# Working through a minibinder's interface with an Archaeoglobaceae redox protein

The target is a putative redox protein and regulator of disulfide bond formation from Archaeoglobaceae.

Target sequence: MKVRKSVDCIGMFCPTPLFEARKAVEEVEVGEIVEVLADDPSAKKDIPEWAERAGHEVVDVKEDDGVFIIKIRRGV

Starting binder sequence: GRHERAEARFILELFLREFRKLVNSGASREEKLRRIRQMIDAFDEFAEDVRGRFRGALSERELRIFRWLERALRELLRRLEQ

Predicted complex (target, then binder):
Amino acid sequence: MKVRKSVDCIGMFCPTPLFEARKAVEEVEVGEIVEVLADDPSAKKDIPEWAERAGHEVVDVKEDDGVFIIKIRRGV
Amino acid sequence: GRHERAEARFILELFLREFRKLVNSGASREEKLRRIRQMIDAFDEFAEDVRGRFRGALSERELRIFRWLERALRELLRRLEQ
């Protein structure tokens, strides 16, 4: 899967990573993938849930050394 | 549409949760100040969306909660800056 855009939200608190993710998704085409990096524990659940409600698809969630790596495919 | 409504509700609920956590936290005054300023910056962006892309997405009850929260965030900031 090719990542079209990657957003570094390390050090940001909820809900800022969600707003950065949303902005990045709006900047890509439908079907393209945005990667979000965040270390706020809330982001692990909130960003995927937001993405689903907003009509997007969460295609991968990984954690590496306290950093969550969330890949979202724009759906609308 | 349906996605805008679901998204707007989720974001409003998220702000309510985070505001309650901050108010009830044992964090220092300085940490609360840092957190509330970040939260207000994000909330102002959401407020623009409520007037734009989310127009009509929130019910009247949800709009009352939204307006209350806008005031509550700034009230907390004002108190912490004392």

All structures and outcomes here are computed predictions, and none has been confirmed by experiment.

## The first two binder helices

Problem 1. Leu14, in the binder's first helix, rests against target Cys14 and Pro15. Is the Leu14Gly variant predicted to bind better or worse than the starting design?

Solution. Worse. Glycine makes no lasting contact, and the lost hydrophobic packing probably outweighs new hydrogen bonds elsewhere. Only improvements carry forward, so the start remains the running best.

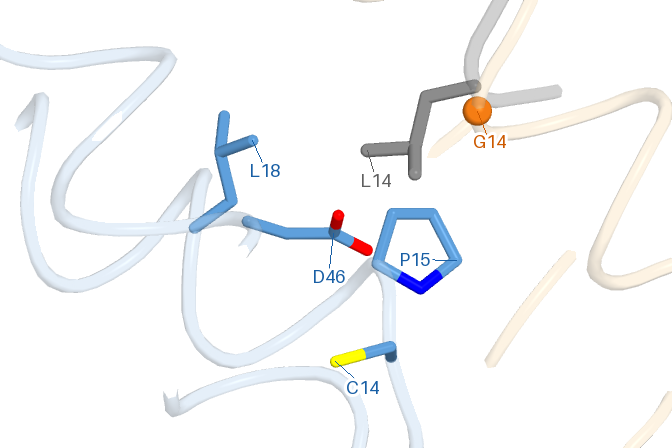
Leu14Gly is shown near target Cys14 and Pro15, with the old side chain gray, the new residue orange and target residues blue. Throughout, dashed lines are the polar contacts of just the one model drawn; the text counts only contacts that most of the models share.

Problem 2. Arg35, in the binder's second helix, leans on target Phe13. Which way does predicted affinity move with Arg35Met?

Solution. It stays put. Methionine also meets the ring, suggesting that this contact needs no charge.

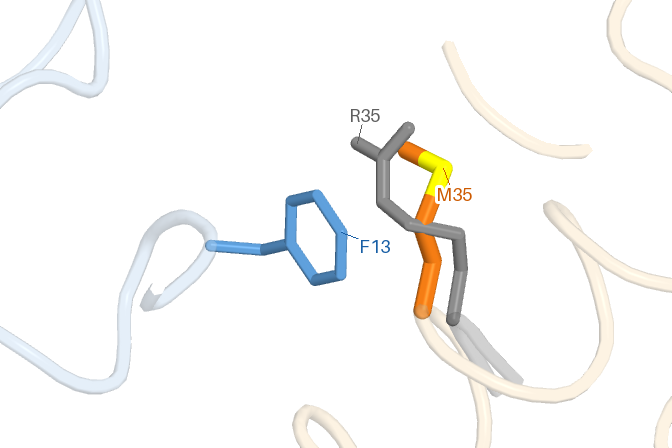
Arg35Met is shown beside target Phe13.

Problem 3. Binder Leu14 still touches target Cys14 and Pro15. True or false: Leu14Val boosts predicted affinity.

Solution. True, and this variant becomes the running best. Valine only grazes target Pro15, Leu18 and Asp46, while binder Ile11 gains contact with target Trp50. A compact hydrophobic group may let the helix settle better.

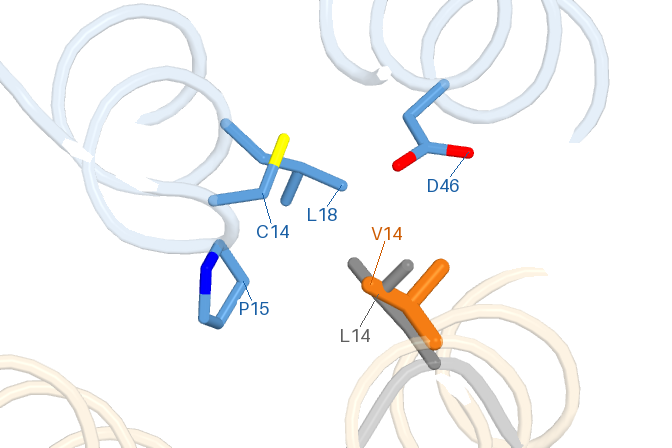
Leu14Val is shown with target Cys14, Pro15, Leu18 and Asp46.

Problem 4. Binder Phe10 lies across target Asp46, Glu49, Trp50 and Arg53. Is the Phe10Gly variant expected to bind less or more avidly than the running best?

Solution. About equally avidly. Glycine merely brushes target Arg53, and the contacts do not explain why losing the ring costs so little.

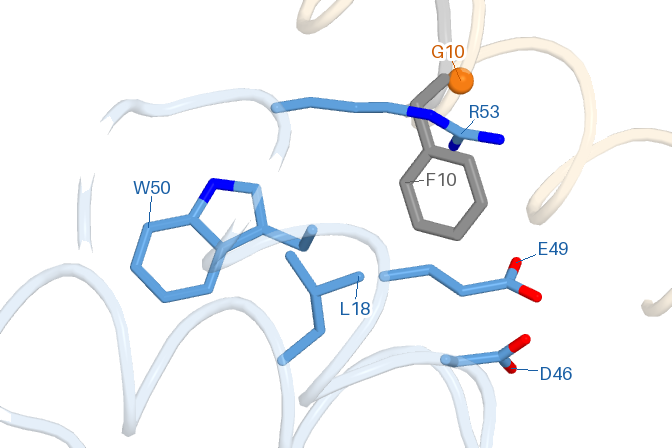
Phe10Gly is shown with target Asp46, Glu49, Trp50 and Arg53.

Problem 5. Ala6, early in the binder's first helix, touches target Arg53. Does Ala6Ser make predicted binding better or worse?

Solution. Better, and the replacement is kept. Serine retains the packing and adds hydrogen bonds to that arginine, one involving backbone. These probably anchor this end of the helix.

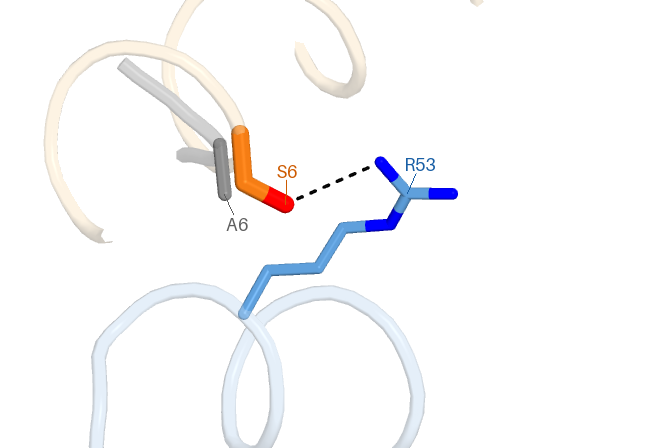
Ala6Ser is shown beside target Arg53.

Problem 6. Glu31, in the binder's second helix, hardly reaches target Phe13. Where does computed affinity go with Glu31Gln?

Solution. Essentially nowhere. Glutamine has no persistent partner, consistent with a peripheral position.

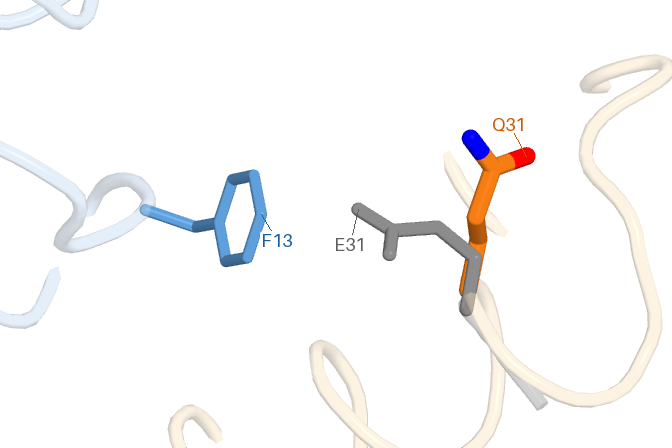
Glu31Gln is shown near target Phe13.

## Around target Pro15, Phe19 and Arg22

Problem 7. Binder Val14 now sits against target Pro15. True or false: the reversion Val14Leu raises predicted affinity.

Solution. False; it falls. Leucine touches target Cys14, Pro15 and Asp46, but binder Glu18 loses its contact with target Pro15 and its hydrogen bond to target Ser42. The extra bulk may disturb its neighbor.

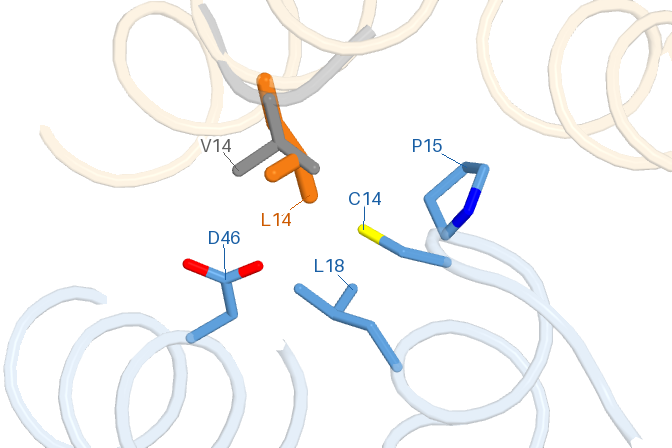
Val14Leu is shown with target Cys14, Pro15, Leu18 and Asp46.

Problem 8. Asp49, in the binder's second helix, forms a salt bridge with target Arg22. Is the Asp49Lys variant predicted to bind less or more avidly?

Solution. Less avidly. Lysine puts a positive charge against that arginine, probably turning attraction into repulsion. Binder Ser6 also loses its hydrogen bonds to the target, and the binder's own Arg53 loses its salt bridge to target Glu26.

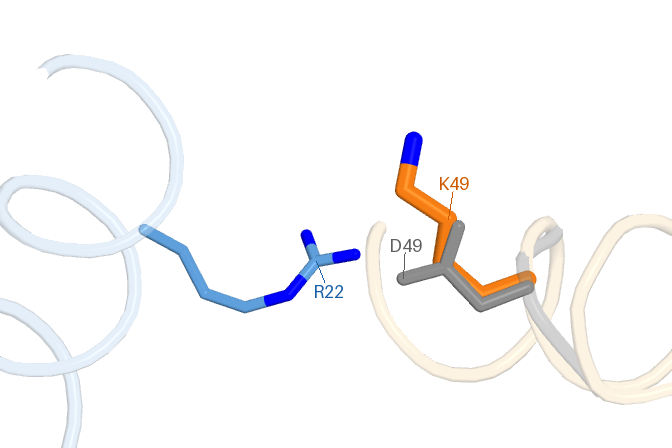
Asp49Lys is shown beside target Arg22.

Problem 9. Binder Glu18 touches target Cys14 and Pro15, hydrogen-bonds to target Ser42 and lies near the target's negative Asp46. Is modelled binding better or worse with Glu18Gln?

Solution. Neither; about the same. Glutamine keeps the contacts with target Cys14 and Ser42 but not Pro15. Relief of charge repulsion may offset the lost packing.

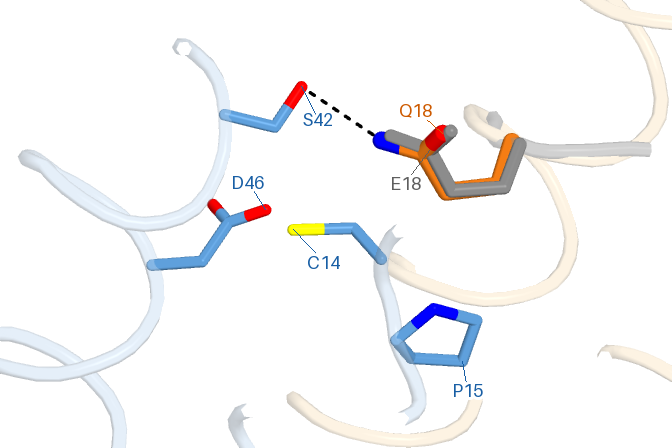
Glu18Gln is shown with target Cys14, Pro15, Ser42 and Asp46.

Problem 10. Ala42, in the binder's second helix, meets target Phe19. In which direction does Ala42Leu move predicted affinity?

Solution. Upward, giving a new running best. Leucine spans target Pro15, Thr16 and Phe19, probably filling space that alanine leaves empty. Elsewhere, binder Glu7 gains a salt bridge to target Arg22, while binder Glu18 and Gln38 lose hydrogen bonds.

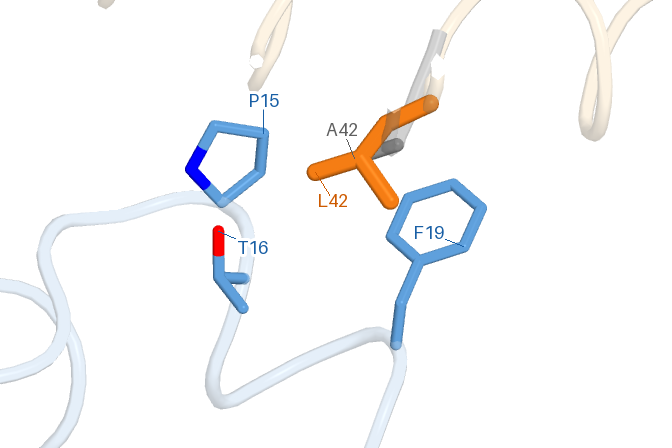
Ala42Leu is shown with target Pro15, Thr16 and Phe19.

## The target helix bearing Trp50, and the periphery

Problem 11. Binder Phe10 still covers target Asp46, Glu49, Trp50 and Arg53. True or false: Phe10Asn increases computed affinity.

Solution. False; it drops. Asparagine reaches only target Trp50 and Arg53. Since glycine is tolerated in an earlier design, lost packing alone is a poor explanation. Partly burying a polar amide may carry its own cost.

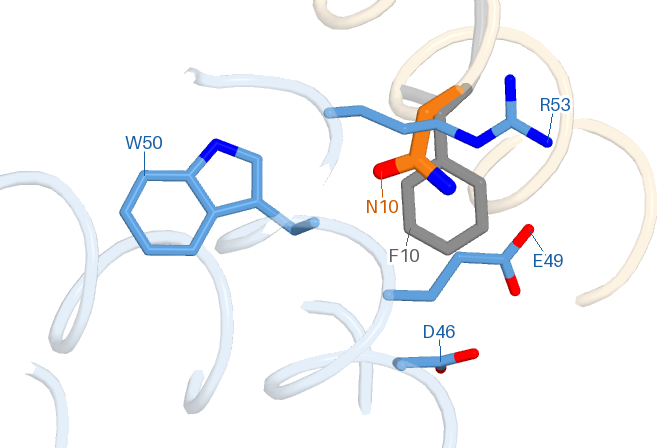
Phe10Asn is shown with target Asp46, Glu49, Trp50 and Arg53.

Problem 12. Binder Ile11 nestles against target Phe19, Arg22 and Trp50. Is the Ile11Leu variant expected to bind less or more avidly?

Solution. About as avidly as the running best. Leucine contacts target Leu18 and Arg22, apparently trading one hydrophobic fit for a comparable one.

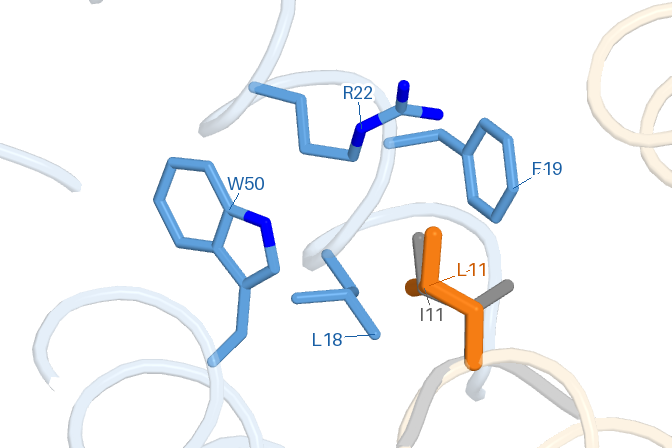
Ile11Leu is shown with target Leu18, Phe19, Arg22 and Trp50.

Problem 13. Binder Arg17 forms a salt bridge with target Asp46. Is the Arg17Lys variant predicted to bind better or worse?

Solution. Neither. Lysine preserves the bridge, so either positive side chain seems to serve.

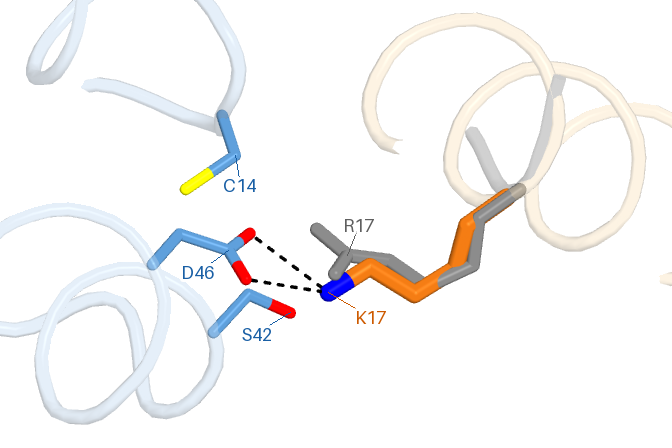
Arg17Lys is shown with target Cys14, Ser42 and Asp46.

Problem 14. Leu63, in the binder's third helix, has no lasting contact with the target. Which way does modelled affinity shift with Leu63Met?

Solution. It holds level, probably because methionine also stays out of the interface.

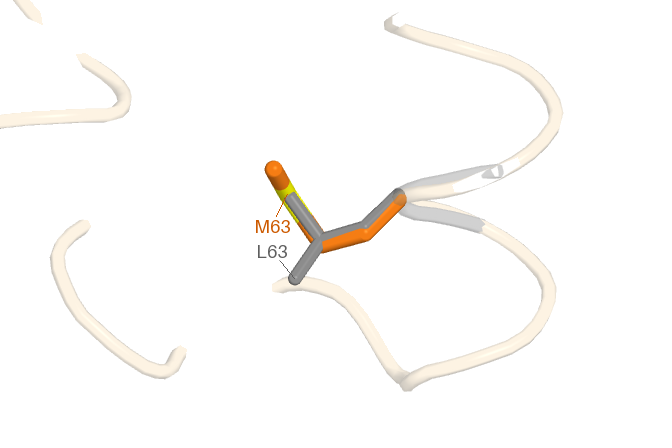
Leu63Met is shown with no target residue close enough to draw.

Problem 15. Binder Glu7 bridges to target Arg22, hydrogen-bonds to target Trp50 and presses against both that ring and target Ala54. True or false: Glu7Asp boosts predicted affinity.

Solution. False; it goes down. Aspartate keeps the hydrogen bond and the alanine contact but loses the salt bridge and ring packing. The charge is unchanged, so shorter reach is the likely cause.

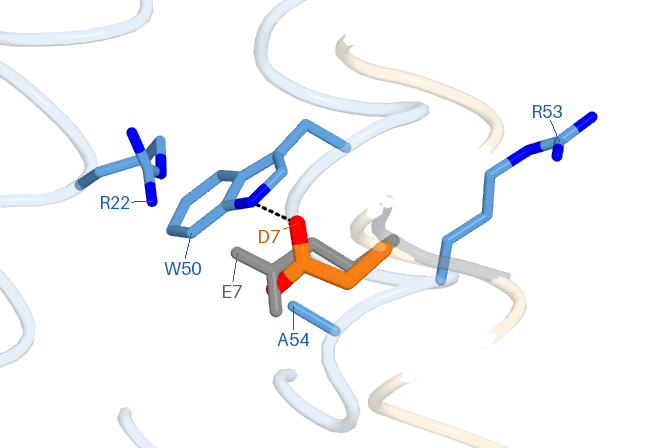
Glu7Asp is shown with target Arg22, Trp50 and Ala54.

Problem 16. Binder Arg35 still rests on target Phe13. Is the Arg35Leu variant predicted to bind less or more avidly?

Solution. About equally avidly. Leucine makes no stable contact, which suggests that this position contributes little.

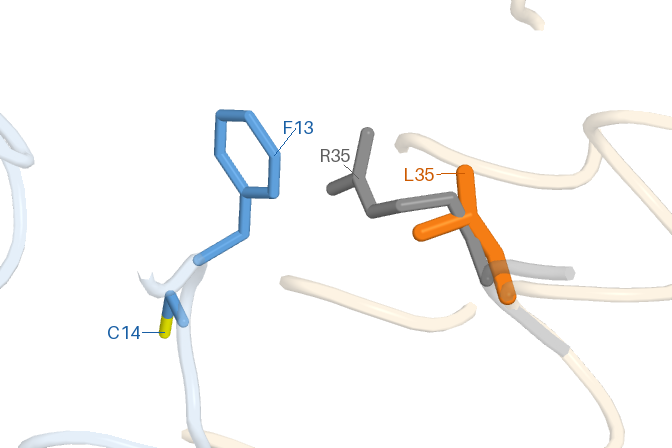
Arg35Leu is shown near target Phe13 and Cys14.

Problem 17. Phe54, in a binder loop, just skims target Arg22. Does Phe54Asp make computed binding better or worse?

Solution. Neither. Aspartate also only skims the arginine, perhaps sitting too far away for a useful charge pair.

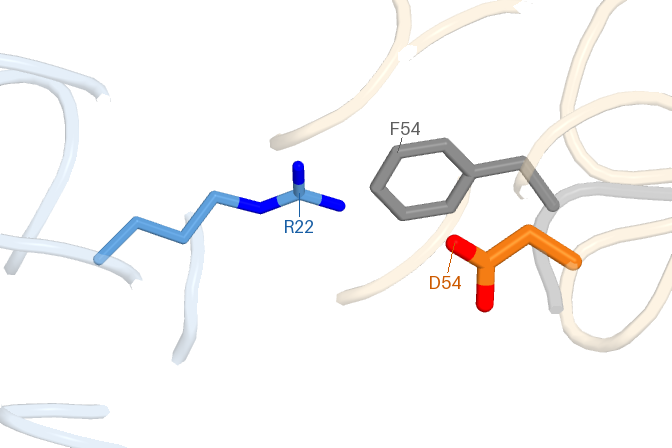
Phe54Asp is shown near target Arg22.

## Along the binder's first helix

Problem 18. Binder His3 hydrogen-bonds to the backbone of target Arg53 and touches target Ala54 and Gly55. Where does predicted affinity move with His3Arg?

Solution. Upward, and the replacement carries forward. Arginine lies against target Arg53 and Ala54 without that hydrogen bond. Its long side chain may fit this helix end better, though the contacts do not clearly explain the gain.

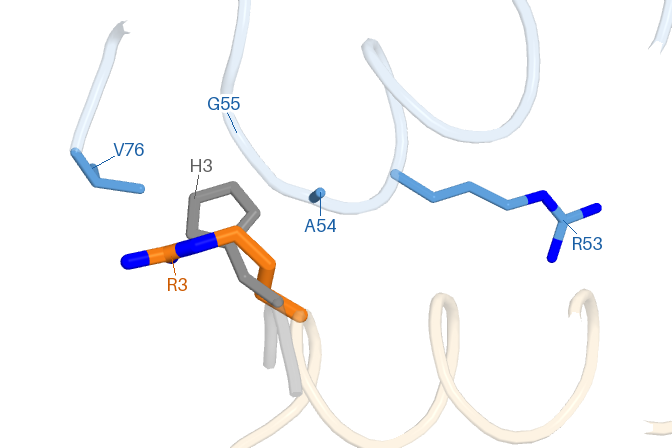
His3Arg is shown with target Arg53, Ala54, Gly55 and Val76.

Problem 19. Binder Val14 now contacts target Leu18. True or false: Val14Ser raises expected affinity.

Solution. False; it declines. Serine scarcely reaches target Leu18 and Asp46, and is probably too small and polar to replace valine's packing.

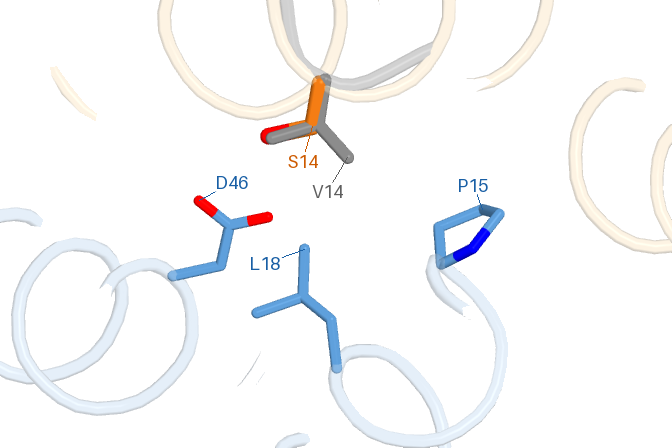
Val14Ser is shown with target Pro15, Leu18 and Asp46.

## The whole interface

The best design carries His3Arg/Ala6Ser/Leu14Val/Ala42Leu. It is predicted to bind far better than the start, and its interface is modelled with confidence.

Final sequence: GRRERSEARFILEVFLREFRKLVNSGASREEKLRRIRQMIDLFDEFAEDVRGRFRGALSERELRIFRWLERALRELLRRLEQ

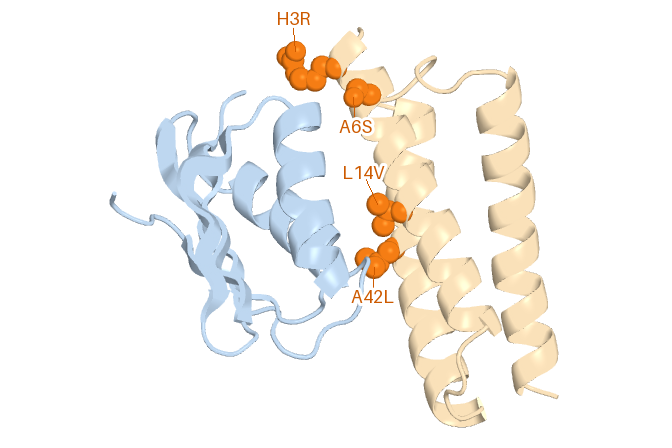
The final complex is shown with the target pale blue, the binder pale orange and the changed side chains as orange spheres.

The predictions favor hydrophobic side chains sized to the target's patch around Pro15, Leu18 and Phe19: compact valine at binder position 14, larger leucine at 42, and isoleucine or leucine at 11. Binder Phe15 and Phe46 also cover this patch but are untested. Near target Arg53 and Ala54, the predictions favor a hydrogen-bonding serine at binder position 6 and arginine at 3.

Among the binder's charged positions, they support a long acidic side chain at 7, an acid at 49 facing target Arg22, and either arginine or lysine at 17 facing target Asp46. Binder positions 18, 31, 35, 54 and 63 are indifferent to the replacements tried. The choices to avoid, by prediction, are glycine, serine or leucine at 14, asparagine at 10, a shortened acid at 7 and a positive charge at 49.